# Fitting a nanobody to a DUF6894 protein

The surface this nanobody covers is formed by a helix lying beside strands and a loop, with hydrophobic side chains between them and glutamates around the rim. It belongs to a DUF6894 domain-containing protein from Phreatobacter, and the sequence may represent just one domain.

Target: MASYLFDLDEDGSSLPAEQSLDFPTSQAACSEAVRALSEMMAETLLSNGHSRYLCITVRNGVGAAIFRASLKYDAQTLCSGTRPEPE

Starting nanobody: QVQLQESGGGLVQAGGSLRLSCAGSGRTSFIKVMAWFRQAPGKEREFVSSIRLVTGETVYRDSVKGRFTIARDNAANAVYLQMNSLKPEDTAVYYCAAETYFTESYYWGQGTQVTVSS

Folding the sequences together gives this model.
């Protein structure tokens, strides 16, 4: 077991880790970051139809960043005012 | 970071129903689980129900199964607790709670009183 820190960034607004969490390996900590990232983005897509950027940085017990993952969602409604070509 | 506000508490006769609501504000996009706890006078705060927001998976205390239903509002930051077939032993202050990703603790609301008279 080792301690890891998870820093969050939402649309440029930083949210540093509030506590360390223990995982058996660094791979387990990084997998949890990816899972959390996908769940948070899925919640955004179901609740909010505009753009969102999420980033998670994983730091080890001495504070060094070892992994970073991010997702960006952009949605745009496209309006067509053009009629099809003449026949 | 996360602020929670309960509503819907009150006085009701045994066998009656109440619906509690919990609205969240602040950094609600990071909420993983919303839950209800309750505390009767002289007792420890106890778990009632929870919902994992992304999956909709619910958990209930055994004594409330079949009587209470937790569900989310389609807004990501709100849940309600439908309480049916209320009993005097359900009398307590009910607290809304939220667990965010990468924490091992809850953010708490102020609580709402539910009183069930016989």
């Amino acid at each position: 077991m080792a301690s890891y820190l998870f820093d969050l960034d939402e649309d440029g607004s930083s949210l540093p880790a509030e506590q360390s969490l223990d995982f058996p390996t660094s791979q387990a900590a990084c997998s949890e970051a990816v899972r959390a990232l996908s769940e948070m983005m899925a919640e955004t897509l179901l609740s909010n139809g505009h753009s969102r950027y999420l980033c998670i940085t994983v730091r080890n017990g001495v504070g060094a960043a070892i992994f970073r993952a991010s997702l960006k969602y952009d949605a745009q409604t496209l309006c067509s005012g053009t009629r099809p070509e003449p026949e | 970071q996360v602020q929670l506000q309960e509503s819907g508490g009150g006085l009701v006769q045994a066998g009656g129903s109440l619906r509690l609501s919990c609205a969240g504000s602040g950094r609600t996009s990071f909420i993983k689980v919303m839950a209800w706890f309750r505390q009767a006078p002289g007792k420890e705060r106890e778990f009632v129900s929870s919902i994992r927001l992304v999956t909709g998976e619910t958990v209930y205390r055994d004594s409330v199964k079949g009587r209470f239903t937790i569900a989310r509002d389609n807004a990501a930051n709100a849940v309600y607790l439908q309480m049916n077939s209320l009993k005097p032993e359900d009398t307590a202050v009910y607290y809304c709670a939220a667990e965010t990703y990468f924490t091992e603790s809850y953010y708490w609301g102020q609580g709402t009183q539910v009183t069930v008279s016989s």

All structures and binding effects here come from computation, and none has been measured. Residues are numbered sequentially along each chain, without an antibody numbering scheme.

At the outset, the binder's CDR1 meets the target's strands, CDR2 faces the helix, and CDR3 reaches between them. Each step makes one or more swaps in the parent, the best design so far.

## 1. F30S + L53R + E104D

Together, these swaps leave predicted binding about the same. In CDR1, F30 rests against the target's L8, E10, L15 and M40, whereas serine makes no lasting contact. In CDR2, R53 forms a salt bridge to target E43, but the binder's framework R72 loses its own. In CDR3, D104 hydrogen-bonds to target Q19 but gives up target L21. Gains and losses may cancel, and the parent stays.

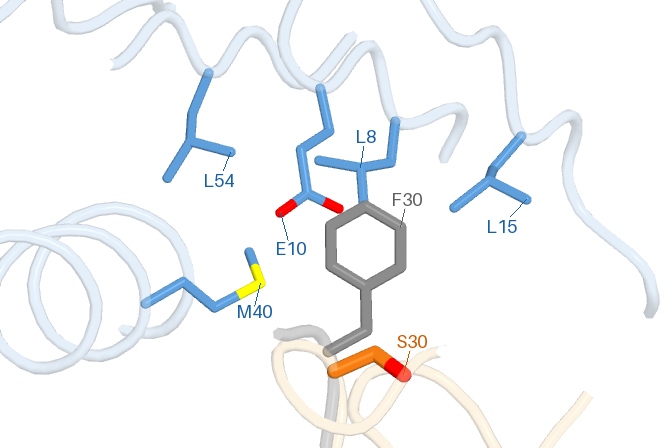
F30S, with the old side chain in gray, the new one in orange, and target L8, E10, L15 and M40 in blue. Only one of the repeated predictions is pictured each time, with dashes for its possible hydrogen bonds; only those that persist from model to model count as bonds in the text.

## 2. F102L

By the model, this CDR3 variant is about as likely to bind as the parent. The phenylalanine sits among the target's F6, L8, L21, A33, A36 and I56. Leucine, smaller but still hydrophobic, reaches only F6, E32 and A36. The contacts do not explain why this costs so little. The swap is not kept.

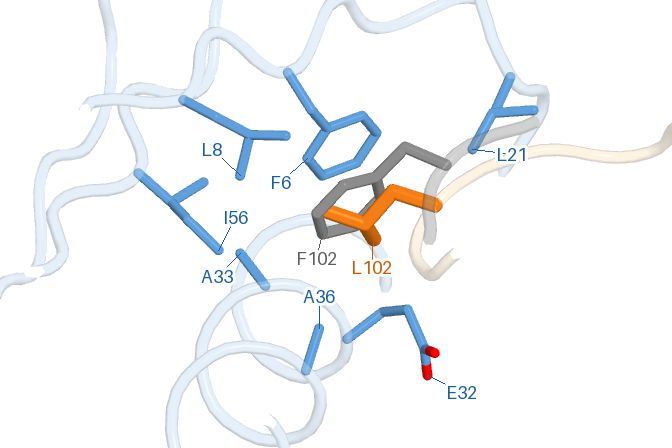
F102L among target F6, L8, L21, E32, A36 and I56.

## 3. R52W + L53F + F102Y

This trio is predicted to destabilize the complex severely, and the model finds no reliable placement for the binder. Tryptophan removes the salt bridge from CDR2's R52 to target E39, phenylalanine adds bulk beside it, and tyrosine brings a hydroxyl to a hydrophobic site. Any of these could be responsible, and all are dropped.

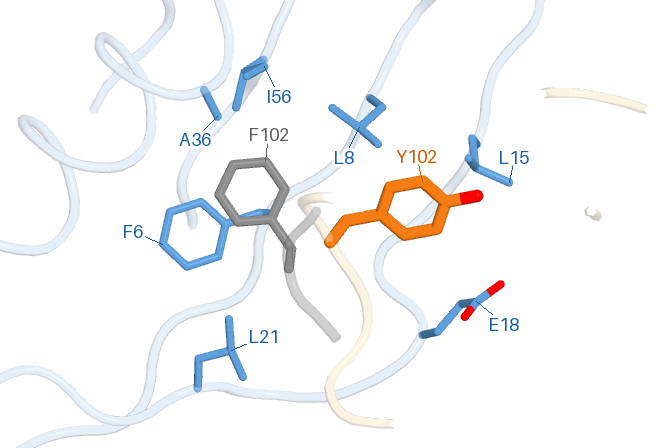
F102Y laid onto the parent's pose, near target F6, L21, A36 and I56.

## 4. S29W + F102I + E104Y

Predicted binding is weaker with this combination. In CDR1, W29 keeps a hydrogen bond to target E10 and also leans on target T44, while Y104 adds a hydrogen bond to target E32. I102, however, retains only the target's F6, A36 and I56. Poorer filling of that site may outweigh the additions, though no swap is isolated. The parent stands.

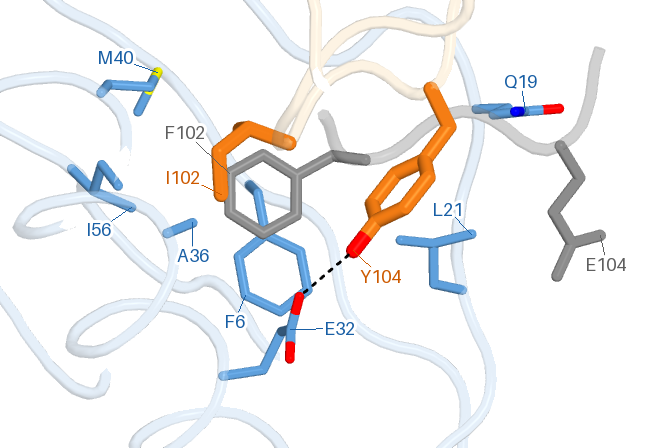
F102I and E104Y with target F6, Q19, L21, E32, A36 and I56.

## 5. V54L

This CDR2 swap is computed to be roughly neutral. Valine lies against E39 and E43 on the target's helix, and the longer leucine also reaches A42. Meanwhile, the binder's R27 loses its salt bridge to target E10, perhaps offsetting the gain. Valine stays for the next step.

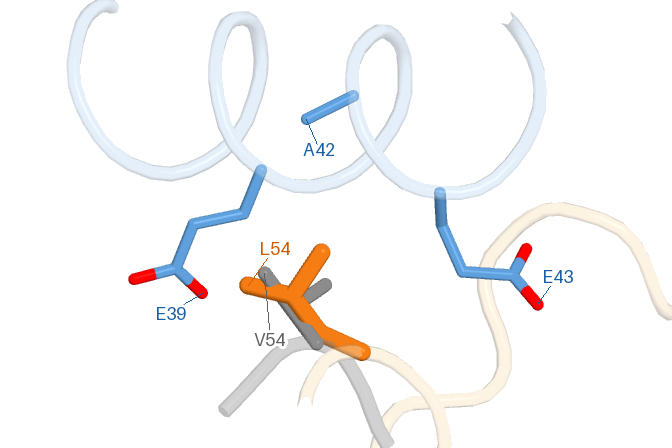
V54L beside target E39, A42 and E43.

## 6. S29E + L53V + F102L

With these swaps the binder is less likely to bind, by the model, and it adopts a different pose. E29 lies against the target's L8 and L15 instead of hydrogen-bonding to E10, possibly because the two glutamates repel. V53 loses a marginal contact with target E43, and L102 touches only target F6 and L21. The set is discarded without a clear culprit.

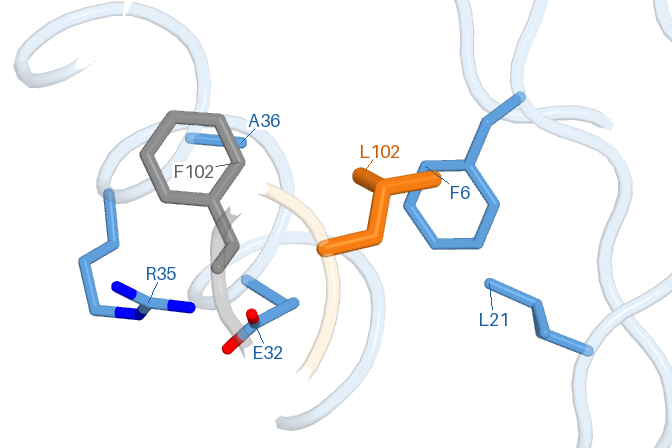
F102L near target F6, L21, E32 and A36, with the old binder laid onto the new pose.

## 7. S29V

Valine here is predicted to boost binding. It trades serine's hydrogen bond to target E10 for nonpolar contact with the target's E10, M40 and L54. Nearby, the binder's R27 loses its E10 salt bridge but gains hydrogen bonds to the backbone of target S13 and S14. A compact hydrophobic side chain seems to suit this spot better than a hydroxyl. The variant becomes the parent.

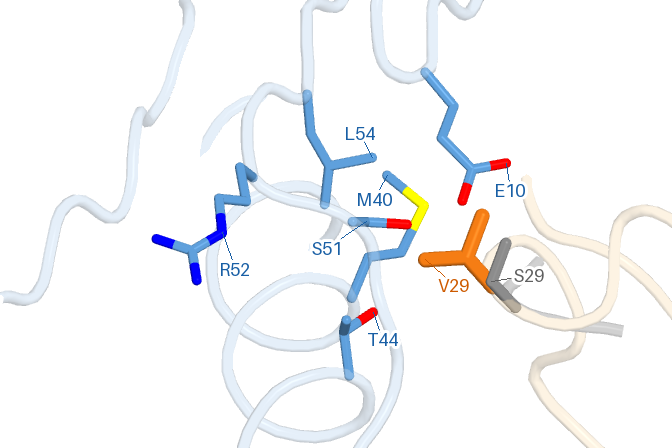
S29V with target E10, M40 and L54.

## 8. L53F

Predicted binding hardly changes with L53F. The ring makes fuller contact with target E43, which leucine only grazes. Elsewhere, the binder's R27 leaves the target's S13 and S14 for P16 and E18. Extra bulk at this edge of the interface appears to bring no net benefit, so leucine is retained.

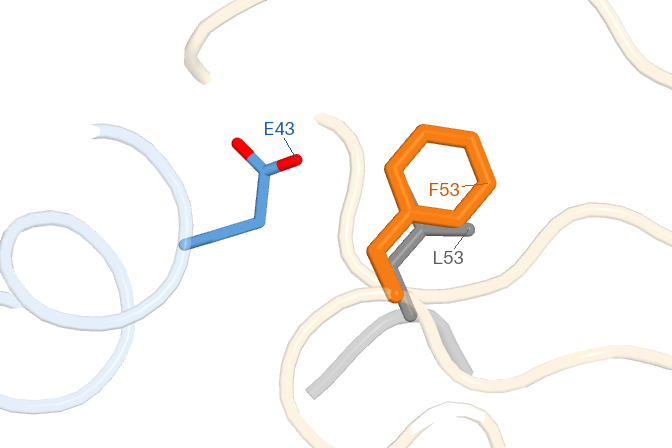
L53F next to target E43.

## 9. Y101T

This CDR3 swap is computed to be strongly unfavorable, leaving no trustworthy model of the complex. Tyrosine lies along the target's A36, E39 and M40 and hydrogen-bonds to E39. Threonine also has a hydroxyl, but is probably too short to cover the helix or make that bond. The parent keeps Y101.

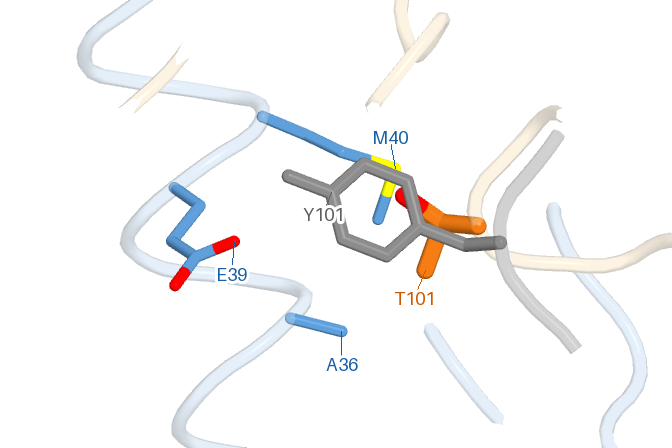
Y101T laid onto the parent's pose, beside target A36, E39 and M40.

## 10. F102L

On the parent carrying V29, F102L is predicted to diminish binding sharply. Leucine keeps the target's L21 and E32 but loses F6, L8, A36 and I56. The pose shifts, and new salt bridges form to target E39 and E43, while the binder's R27 loses the backbone bonds gained in step 7.

The same swap was neutral in step 2, so tolerance of leucine seems to depend on how the rest of the binder sits. F102 stays.

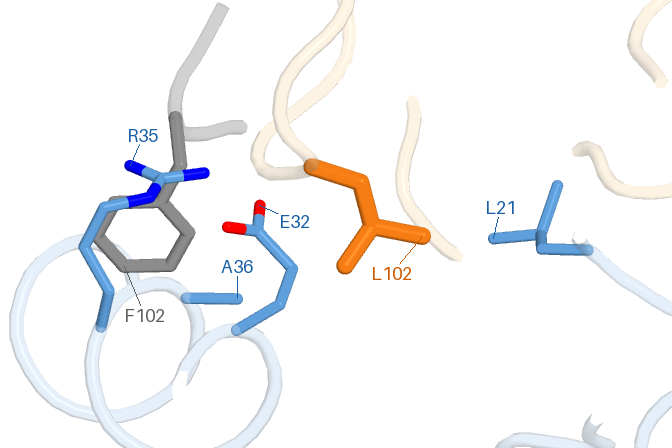
F102L near target L21, E32 and A36, with the old binder laid onto the new pose.

## 11. F30L

Trimming this CDR1 side chain is predicted to stabilize the complex. Leucine keeps contact with the target's L8 and L15 but not M40. In CDR3, Y107 gains a hydrogen bond to target E18, and F102 lets go of target L8. A smaller hydrophobic residue may let the loops settle better, although the contacts alone do not establish this. L30 is carried forward.

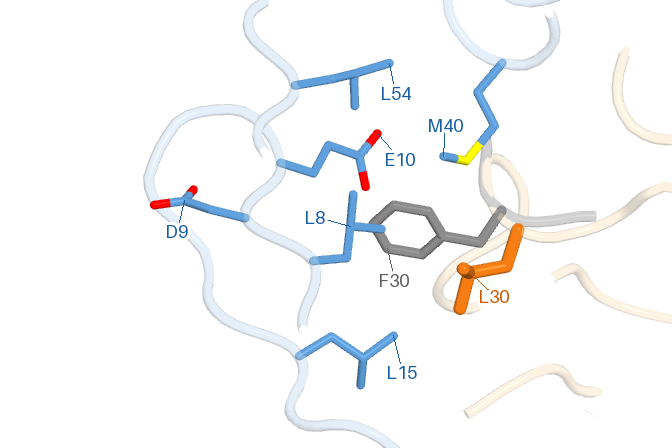
F30L with target L8, L15 and M40.

## 12. T55G

The model finds this CDR2 variant no more or less likely to bind. Neither threonine nor glycine touches the target consistently, which probably explains the indifference, although the binder's neighboring V54 picks up target E43. The parent is unchanged.

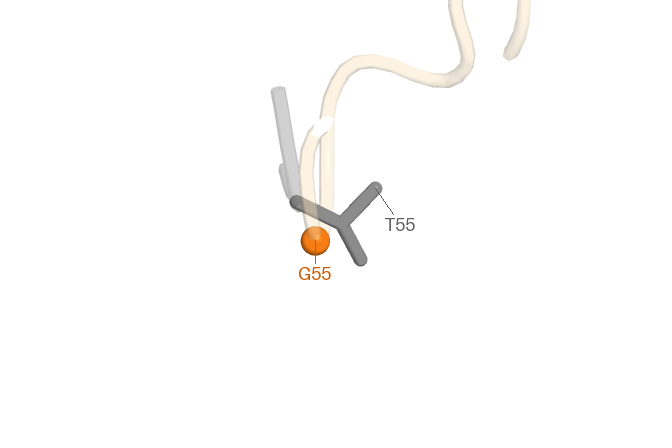
T55G, with no target residue close enough to be drawn.

## 13. F102E

Predicted binding is far weaker with glutamate, and no dependable pose emerges. The parent's ring nestles among the target's F6, L21, A36 and I56. A carboxylate there would have to shed water without a positive partner, a likely reason for the collapse. The swap is rejected.

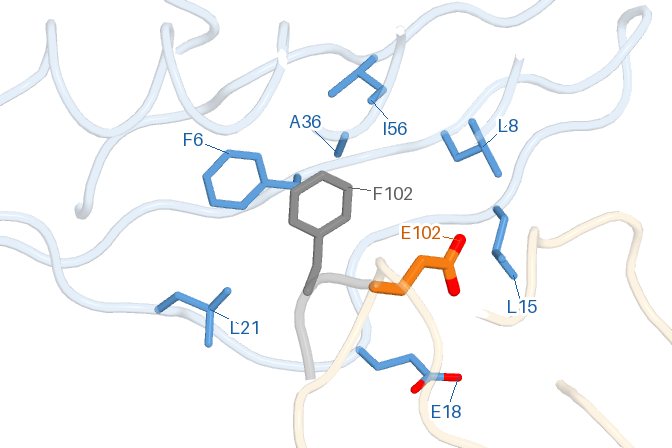
F102E laid onto the parent's pose, among target F6, L21, A36 and I56.

## 14. Y101I + F102L + Y107R

These CDR3 swaps are predicted to destabilize the complex greatly. I101 still touches the target's A36, E39 and M40 but cannot hydrogen-bond to E39. L102 loses target I56, and R107 fails to replace tyrosine's bond to target E18. The binder's K32 also ends up near target R35, another positive charge. The blame cannot be apportioned, and none of the swaps is kept.

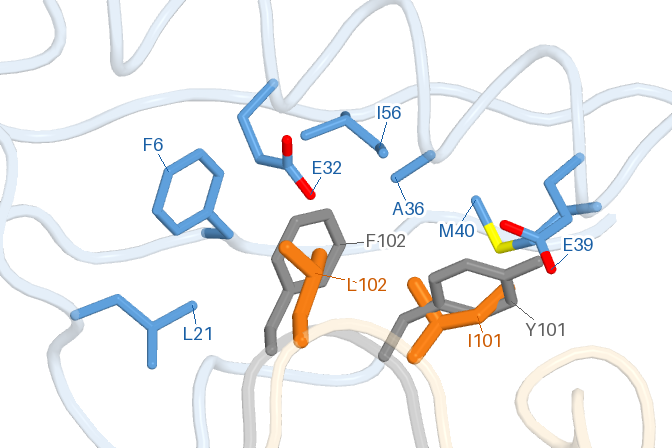
Y101I and F102L with target F6, L21, A36, E39, M40 and I56.

## 15. Y101N + F102I + T103I

This set is computed to be highly unfavorable. N101 keeps the target's A36 and M40 but loses E39. I102 gives up target L21 and A36 while gaining M40, and I103, like threonine, only brushes the target. Losing both aromatic rings is a plausible cause, in line with step 14, though it is not tested separately. The parent remains.

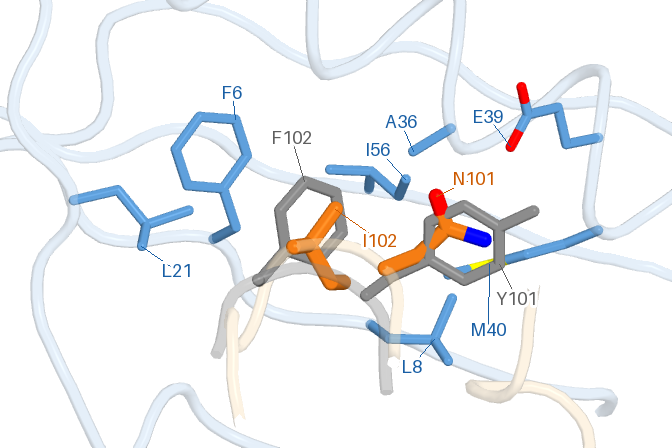
Y101N and F102I with target F6, L21, A36, E39, M40 and I56.

## 16. S105D

Adding this charge to CDR3 leaves predicted binding essentially level. Neither serine nor aspartate holds a contact with the target, so the charge probably stays in solvent. The binder's T103 settles against target Q19 to no evident advantage, and serine is kept.

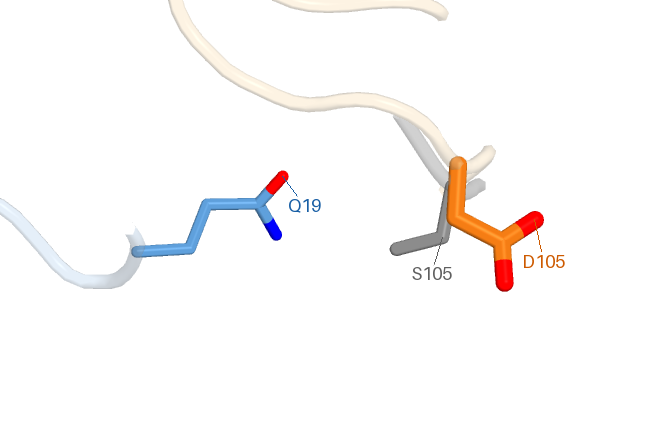
S105D near target Q19.

## 17. V54L + T100V + T103R

The combination is predicted to boost binding. The binder's L54 extends valine's contact with target E39 to A42 and E43. In CDR3, V100 stays off the target, as threonine does, while R103 turns a glancing contact into a salt bridge with target E18. The binder's E104 gains another hydrogen bond to target Q19, and its L30 loses target L15.

The salt bridge is an appealing explanation, since V54L was neutral on an earlier parent, but no variant isolates it. All three swaps pass into the parent.

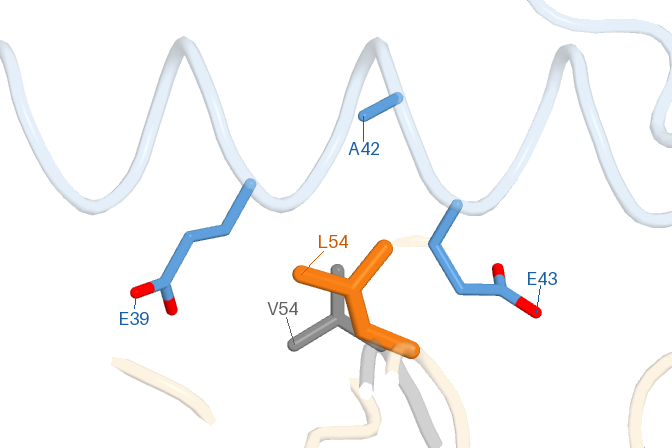
V54L against target E39, A42 and E43.

## 18. L54M

Methionine at this CDR2 position makes the design less likely to bind, by the model. It keeps the target's E39 and A42 but loses E43. The binder's R52 also loses its salt bridge to target E39, and its E104 loses a hydrogen bond to target Q19. A flexible, unbranched chain may brace the loop against the helix less well than a branched one. Leucine stays.

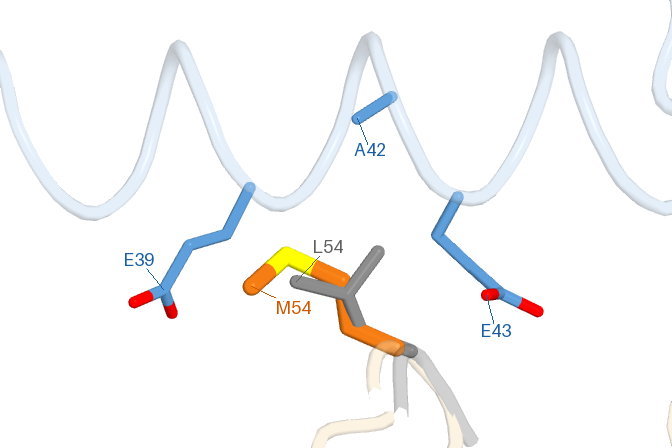
L54M beside target E39, A42 and E43.

## What this target wants

The best design comes from step 17 and carries S29V + F30L + V54L + T100V + T103R. Its predicted binding is far stronger than that of the starting nanobody, and the model is confident in its interface.

Final nanobody: QVQLQESGGGLVQAGGSLRLSCAGSGRTVLIKVMAWFRQAPGKEREFVSSIRLLTGETVYRDSVKGRFTIARDNAANAVYLQMNSLKPEDTAVYYCAAEVYFRESYYWGQGTQVTVSS

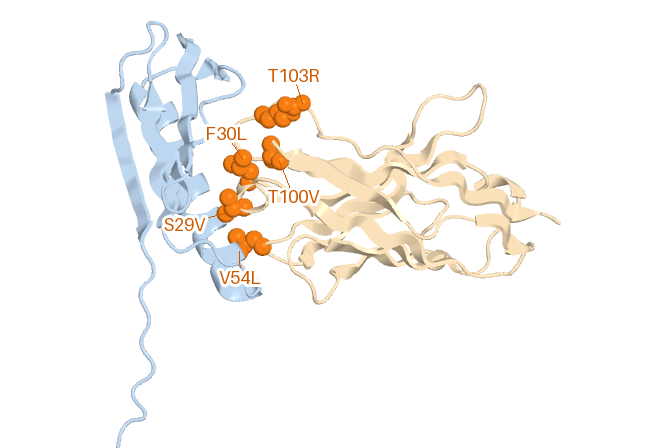
The final complex, with the target in pale blue, the binder in pale orange, and side chains that differ from the start as orange spheres.

The predictions favor an aromatic pair at the center of CDR3. The binder's Y101 covers the target's helix and hydrogen-bonds to E39, while its F102 fills the site lined by target F6, L21, A36 and I56.

Beside that pair, they favor modest hydrophobic side chains: valine at binder position 29, against target E10 and L54, and leucine at 30, against target L8. At binder position 54, leucine fares better than methionine along the helix.

Around the rim, the favored design answers acidic residues with arginines. The binder's R27, R52, R72 and R103 pair with target E10, E39, E43 and E18, respectively, though none is tested alone. Its E104 and Y107 add hydrogen bonds to target Q19 and E18.

The predictions argue against shortening Y101 and against putting a negative charge at binder position 102, where even leucine is unreliable. The swaps tried at binder positions 53, 55 and 105 offer no predicted gain.